Scientist: A histidine sits midway along a strand of our target, a bacterial Gfo/Idh/MocA-like oxidoreductase N-terminal domain protein.

The target sequence is MKAPLKFGVVGCETVSLRGLIPHLAQDDIADRVQLTALCDPISDRVEHAAHEYGVPHAFSSFDDFLERGDVDAITIASPIGLHFEQGMKALNAGKHVHFNKTMSVTT

The starting minibinder is SAEVEVEVEGNIVTIIVRDGGEEIIIIFPYKEPPSSDEVREILEIIVEALGYEFITEEMIDEIMRRFERAR

In silico complex, binder last:
Amino acid sequence: MKAPLKFGVVGCETVSLRGLIPHLAQDDIADRVQLTALCDPISDRVEHAAHEYGVPHAFSSFDDFLERGDVDAITIASPIGLHFEQGMKALNAGKHVHFNKTMSVTT
Amino acid sequence: SAEVEVEVEGNIVTIIVRDGGEEIIIIFPYKEPPSSDEVREILEIIVEALGYEFITEEMIDEIMRRFERAR
Repeated sequence: MKAPLKFGVVGCETVSLRGLIPHLAQDDIADRVQLTALCDPISDRVEHAAHEYGVPHAFSSFDDFLERGDVDAITIASPIGLHFEQGMKALNAGKHVHFNKTMSVTT
Repeated sequence: SAEVEVEVEGNIVTIIVRDGGEEIIIIFPYKEPPSSDEVREILEIIVEALGYEFITEEMIDEIMRRFERAR
């Protein structure tokens, strides 16, 4: 692989912060994967996550994240009600998109 | 056992993997028709990057077979 695939994560809640983000930031995959940008509507949350894991870019605006995040692929871990809108915007920007949707029983 | 779905609409490749209570959706919005080697390479990187242990090489092979049939 020539250059690492640049990843961004949308949603920096507890599950992302404790699982997804630390995994993407691991040194043992850094030759293939670089975590370059995080996005979360709560500015303090995304800034702390970026600082903790050495992520170069933190955004509170999803549109700014897409424009300036310098990413090739995006994991959308925001609330499910935002997945379609955020996914469509990311695809229109030419980014690979990933969702992890844990099946939940809704009443 | 895991279920695999692959859809190709124009140049957009959609991959869905379901296993137990997990559903994983990966979408590649290619501008031009991708080669099988290109799709496999990026898929393997994403699976490794996200740490999906249940997505085995055998499942990646099945995804690629379905991609070939769908395009």

How do they meet?

Colleague: All structures and binding outcomes here are computed predictions, not assay measurements. That histidine is target H98. The binder's third strand pairs with that target strand, while its first helix lies against target L5, F7 and V33.

Scientist: With that design as the parent, what does G21W/A49H do?

Colleague: It is predicted to impair binding severely. Binder W21 keeps the glycine's backbone hydrogen bond to target M103. In the helix, A49 packs against target F7 and V33, whereas H49 trades these for I29 and a hydrogen bond to R32. Losing that nonpolar fit may be costly, though neither swap is isolated.

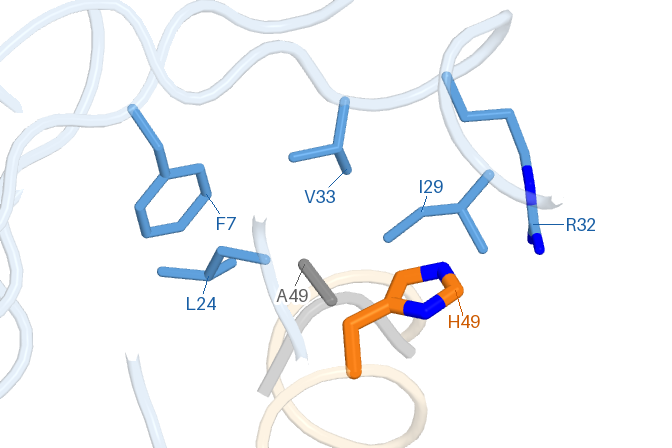
A49H near target F7, I29, R32 and V33, with the old side chain gray, the new orange and target residues blue. Dashes in these pictures mark polar contacts in a single prediction; the discussion ignores those that don't recur across predictions.

Scientist: And I24Y/Y52V?

Colleague: This variant is inferior by the score. Binder Y24 gains packing on target H98, but V52 cannot replace the loop tyrosine's packing and hydrogen bonds with target H98 and N100. Backbone bonds to target K101 and M103 also disappear.

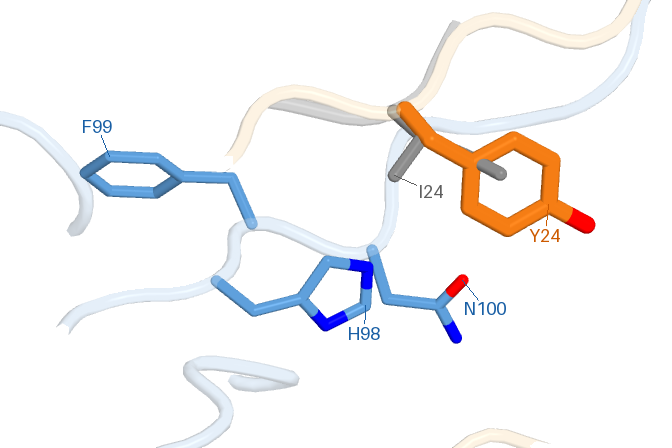
I24Y beside target H98, F99 and N100.

Scientist: What about L50Q/Y52T?

Colleague: The pair is expected to hurt. Binder Q50 packs on target H98, as the leucine does, and adds hydrogen bonds to H98 and N100. T52 makes no lasting contact, however, so relocating those bonds apparently does not make up for the tyrosine.

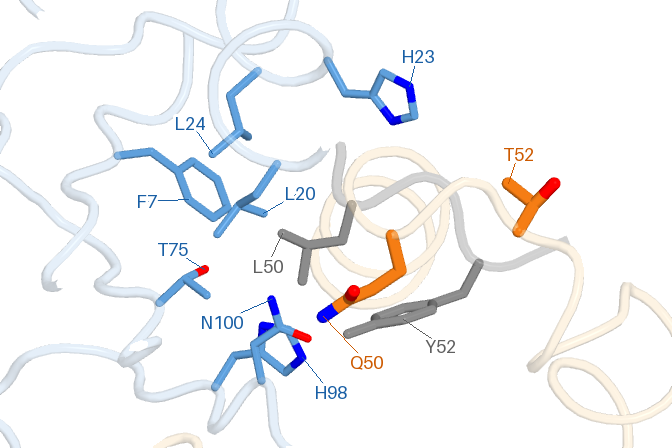
L50Q/Y52T near target H98 and N100.

Scientist: How does I46Y/A49F fare?

Colleague: It is far inferior by the score. Binder Y46 retains contact with target F7 and adds H98. F49 loses the alanine's F7 contact and backbone bond to target H23, lying against I29, R32 and V33. Two new rings may crowd this helix face.

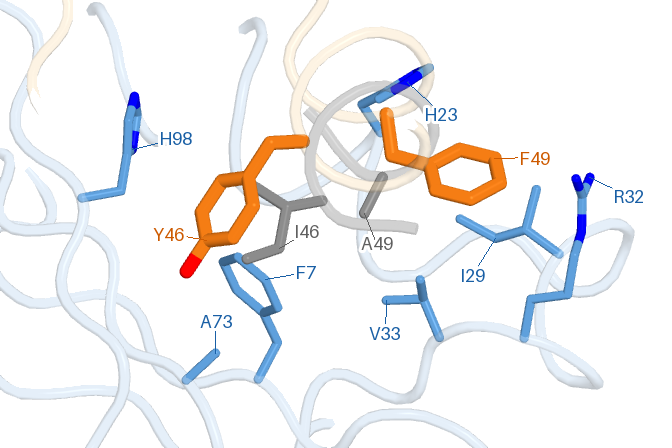
I46Y/A49F among target F7, I29, R32, V33 and H98.

Scientist: What happens with E22D/Y52D?

Colleague: Predicted binding is greatly impaired. Binder E22 only grazes the target to begin with, and neither aspartate holds a contact. The binder shifts, losing its backbone bonds to target K101 and M103. Each variant lacking Y52 loses the K101 bond, suggesting that the tyrosine steadies the strand pairing.

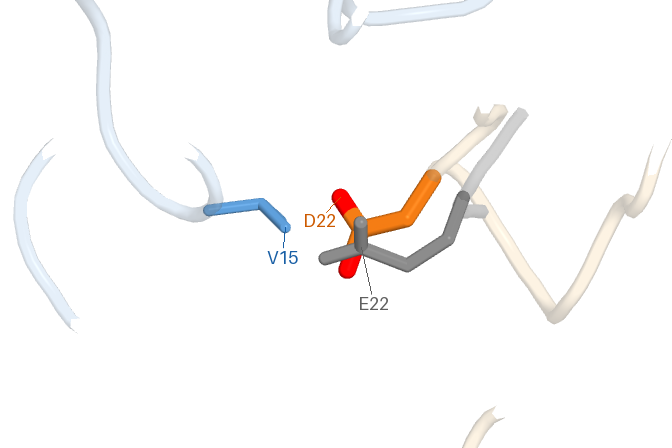
E22D and target V15, with the old binder laid onto the new pose.

Scientist: And I46K/A49V?

Colleague: Expect it to hurt badly. Both original binder residues pack against target F7, but the variant has no reliable placement from which to read contacts. A charged lysine against that nonpolar surface is a plausible cause.

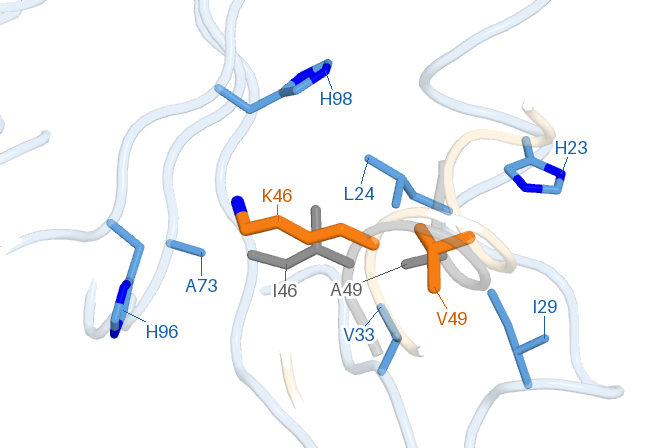
I46K/A49V near target L24, V33 and H98.

Scientist: What does I26L/I27L give?

Colleague: It is predicted to improve binding and becomes the parent. Binder L26 packs on target H98, which the isoleucine only brushes. L27 keeps its L91 contact and backbone bond to V97, and adds packing on target V97 and F99. Leucine branches farther from the backbone, which may fit better here.

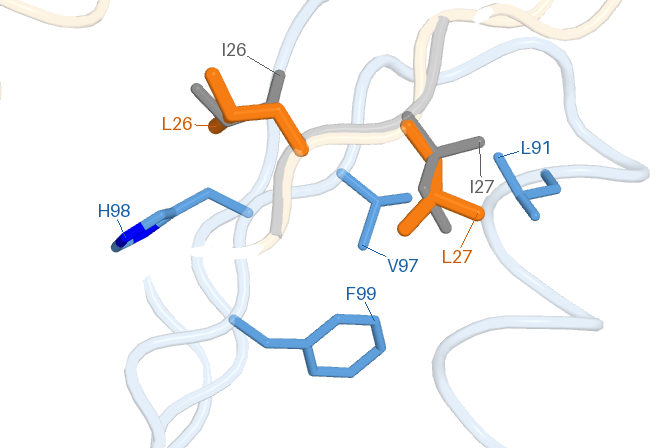
I26L/I27L against target L91, V97, H98 and F99.

Scientist: From there, G21N/A49L?

Colleague: By the score, it is inferior. Binder N21 packs on target M103 and bonds to its backbone, where glycine now scarcely reaches. L49 adds target I29 to the alanine's V33 contact, while binder E48 loses I29. These contacts do not clearly explain the decline.

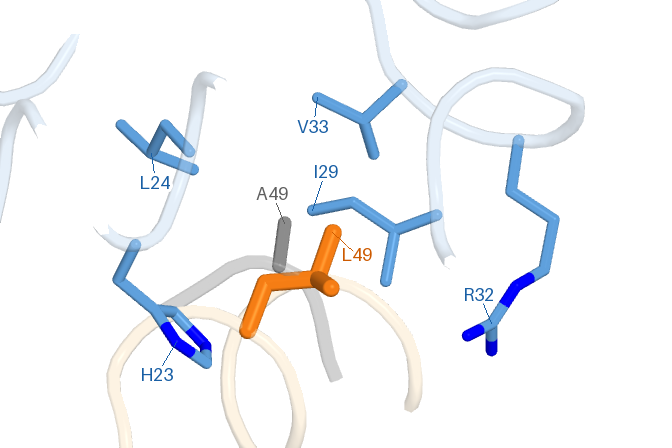
A49L near target H23, I29 and V33.

Scientist: And G21N/I42F?

Colleague: This is expected to hurt. Binder N21 again engages target M103, and F42 extends the isoleucine's H96 contact to target L5 and A73. Binder A49 loses its backbone bond to target H23, so the ring may nudge the helix.

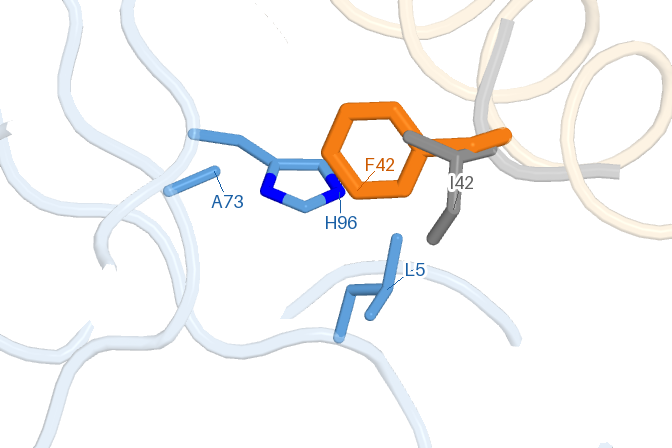
I42F beside target L5, A73 and H96.

Scientist: What about G21N/L27K/F28M/A49I?

Colleague: Together they are predicted to impair binding. Binder N21 engages target M103 and M28 retains H96, but K27 gives up packing on target V97 and F99. I49 gains target I29 and loses the H23 bond. Any of these swaps could contribute.

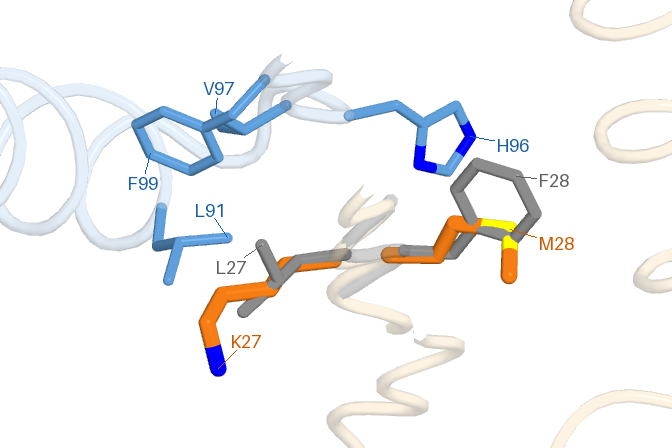
L27K/F28M near target L91, H96, V97 and F99.

Scientist: How does G21N/L50F compare?

Colleague: It is superior by the score, so it is the new parent. Binder L50 packs only on target H98, whereas F50 also reaches F7, L20, L24 and T75, seemingly filling a largely nonpolar pocket. N21 engages target M103 as it does in the inferior variants, which points toward the ring without isolating it.

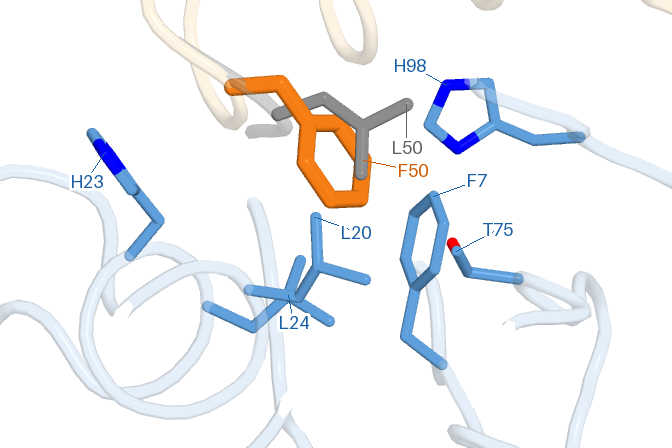
L50F among target F7, L20, L24, T75 and H98.

Scientist: Then I25V/F28M/I42F/A49L?

Colleague: This set is expected to help and is carried forward. Binder V25 and M28 preserve contacts with target F99 and H96, and F42 adds A73. Where A49 hardly meets the target, L49 now packs on F7, L20 and L24, unlike its earlier placement toward I29. Both A49L and I42F also occur in inferior variants, so their value may depend on neighbors such as binder F50.

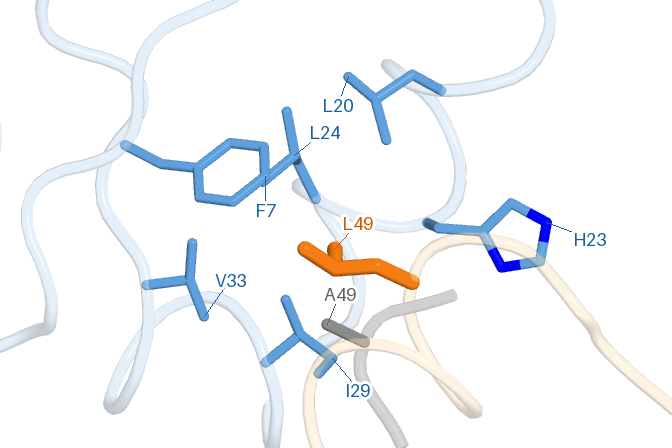
A49L near target F7, L20 and L24.

Scientist: What does V25T/L27E do?

Colleague: Predicted binding is about unchanged, and the parent stays. Binder T25, shaped like valine, still packs on target F99. E27 exchanges packing on target V97 for L91, and binder E23 loses its salt bridge to target K101. Both swapped positions keep their backbone bonds, perhaps explaining the tolerance.

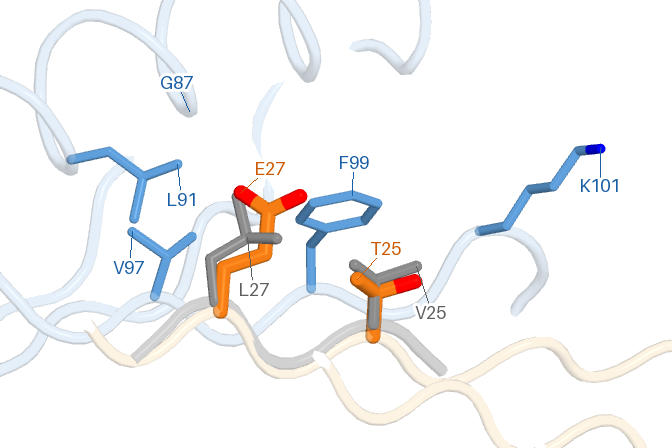
V25T/L27E near target L91, V97 and F99.

Scientist: And V25T/L27M?

Colleague: It is level with the parent by the score, so it is not kept. Binder T25 behaves as before, and M27 adds target G87 and L91 to V97, while the K101 salt bridge again goes. The extra packing brings no net predicted gain.

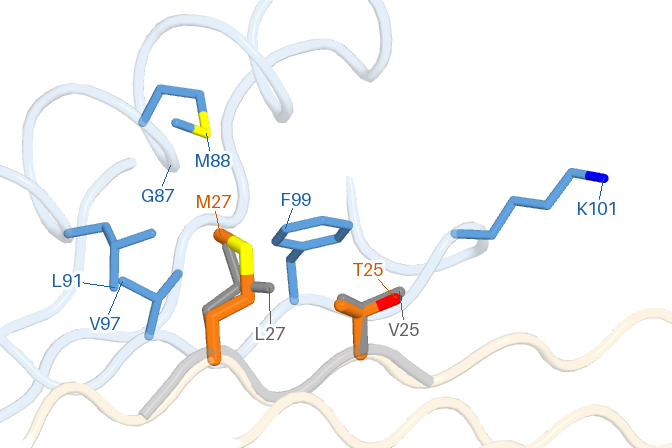
V25T/L27M near target G87, L91, V97 and F99.

Scientist: What about I24V/V25I/L27K/F50Q?

Colleague: That is expected to hurt greatly. Binder V24 remains peripheral, I25 holds target F99, and K27 trades packing on V97 for L91 and F99. Q50 keeps only target H98, abandoning F7, L20 and T75, and binder E23 loses its backbone bond to target K101. Vacating the nonpolar pocket is a likely contributor.

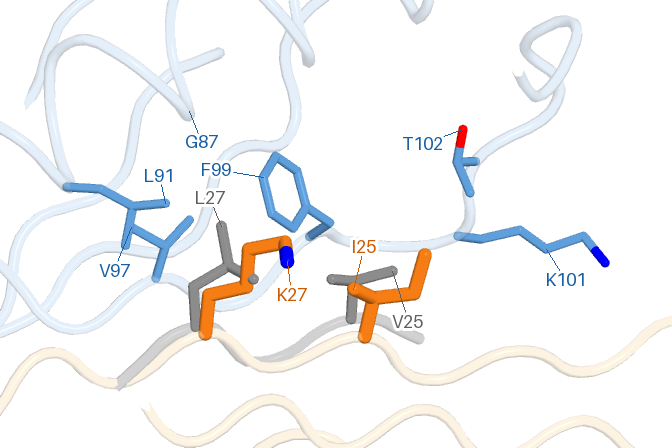
V25I/L27K near target L91, V97 and F99.

Scientist: And V25P/P29K?

Colleague: The prediction is sharply impaired binding. Binder P25 still contacts target F99, but proline lacks a backbone NH and may distort the strand; nearby E23 loses its hold on target K101. K29 gains a hydrogen bond to the backbone of target L91 but sheds the original proline's packing on K95 and H96.

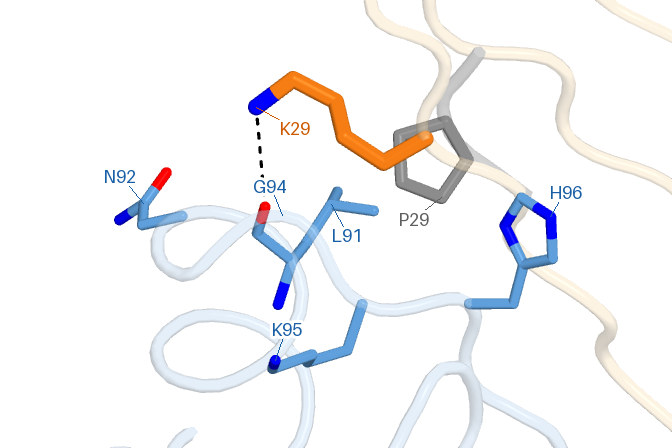
P29K beside target L91, G94, K95 and H96.

Scientist: Which design is best overall?

Colleague: The one carrying G21N/I25V/I26L/I27L/F28M/I42F/A49L/L50F, which is far superior to the start by the score and has a confidently modelled interface.

Its sequence is SAEVEVEVEGNIVTIIVRDGNEEIVLLMPYKEPPSSDEVREFLEIIVELFGYEFITEEMIDEIMRRFERAR

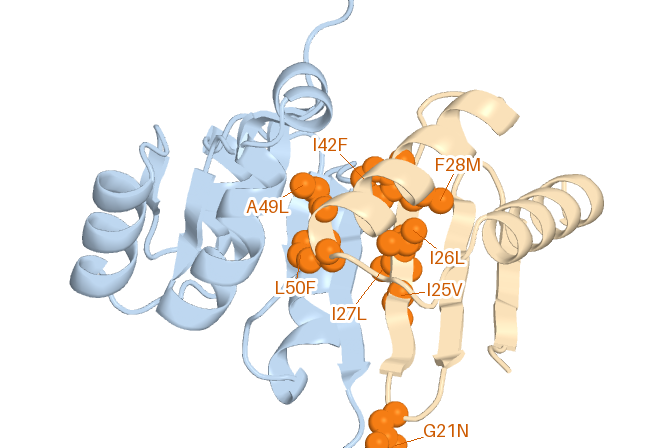
The final complex, with the target pale blue, the binder pale orange and side chains that differ from the start as orange spheres.

Scientist: So what does this target want from a binder?

Colleague: The predictions favor a paired strand, with binder positions 21, 23, 25 and 27 making backbone bonds to target M103, K101, F99 and V97. Position 25 accepts valine, isoleucine or threonine, and 27 accepts leucine, methionine or even glutamate. Binder L26 covers target H98, and P29 rests against L91 and H96.

On the helix, they favor nonpolar side chains: binder F42 against target L5 and A73, I46 against F7, and L49 with F50 against F7 and L20. Binder Y52 supplies a ring and hydrogen bonds beside target H98.

Since the swaps come in groups, the cautions are tentative: avoid replacing binder Y52, putting glutamine at 50, lysine at 27 or 46, or proline at 25, and enlarging 49 without the neighbors it has in the final design.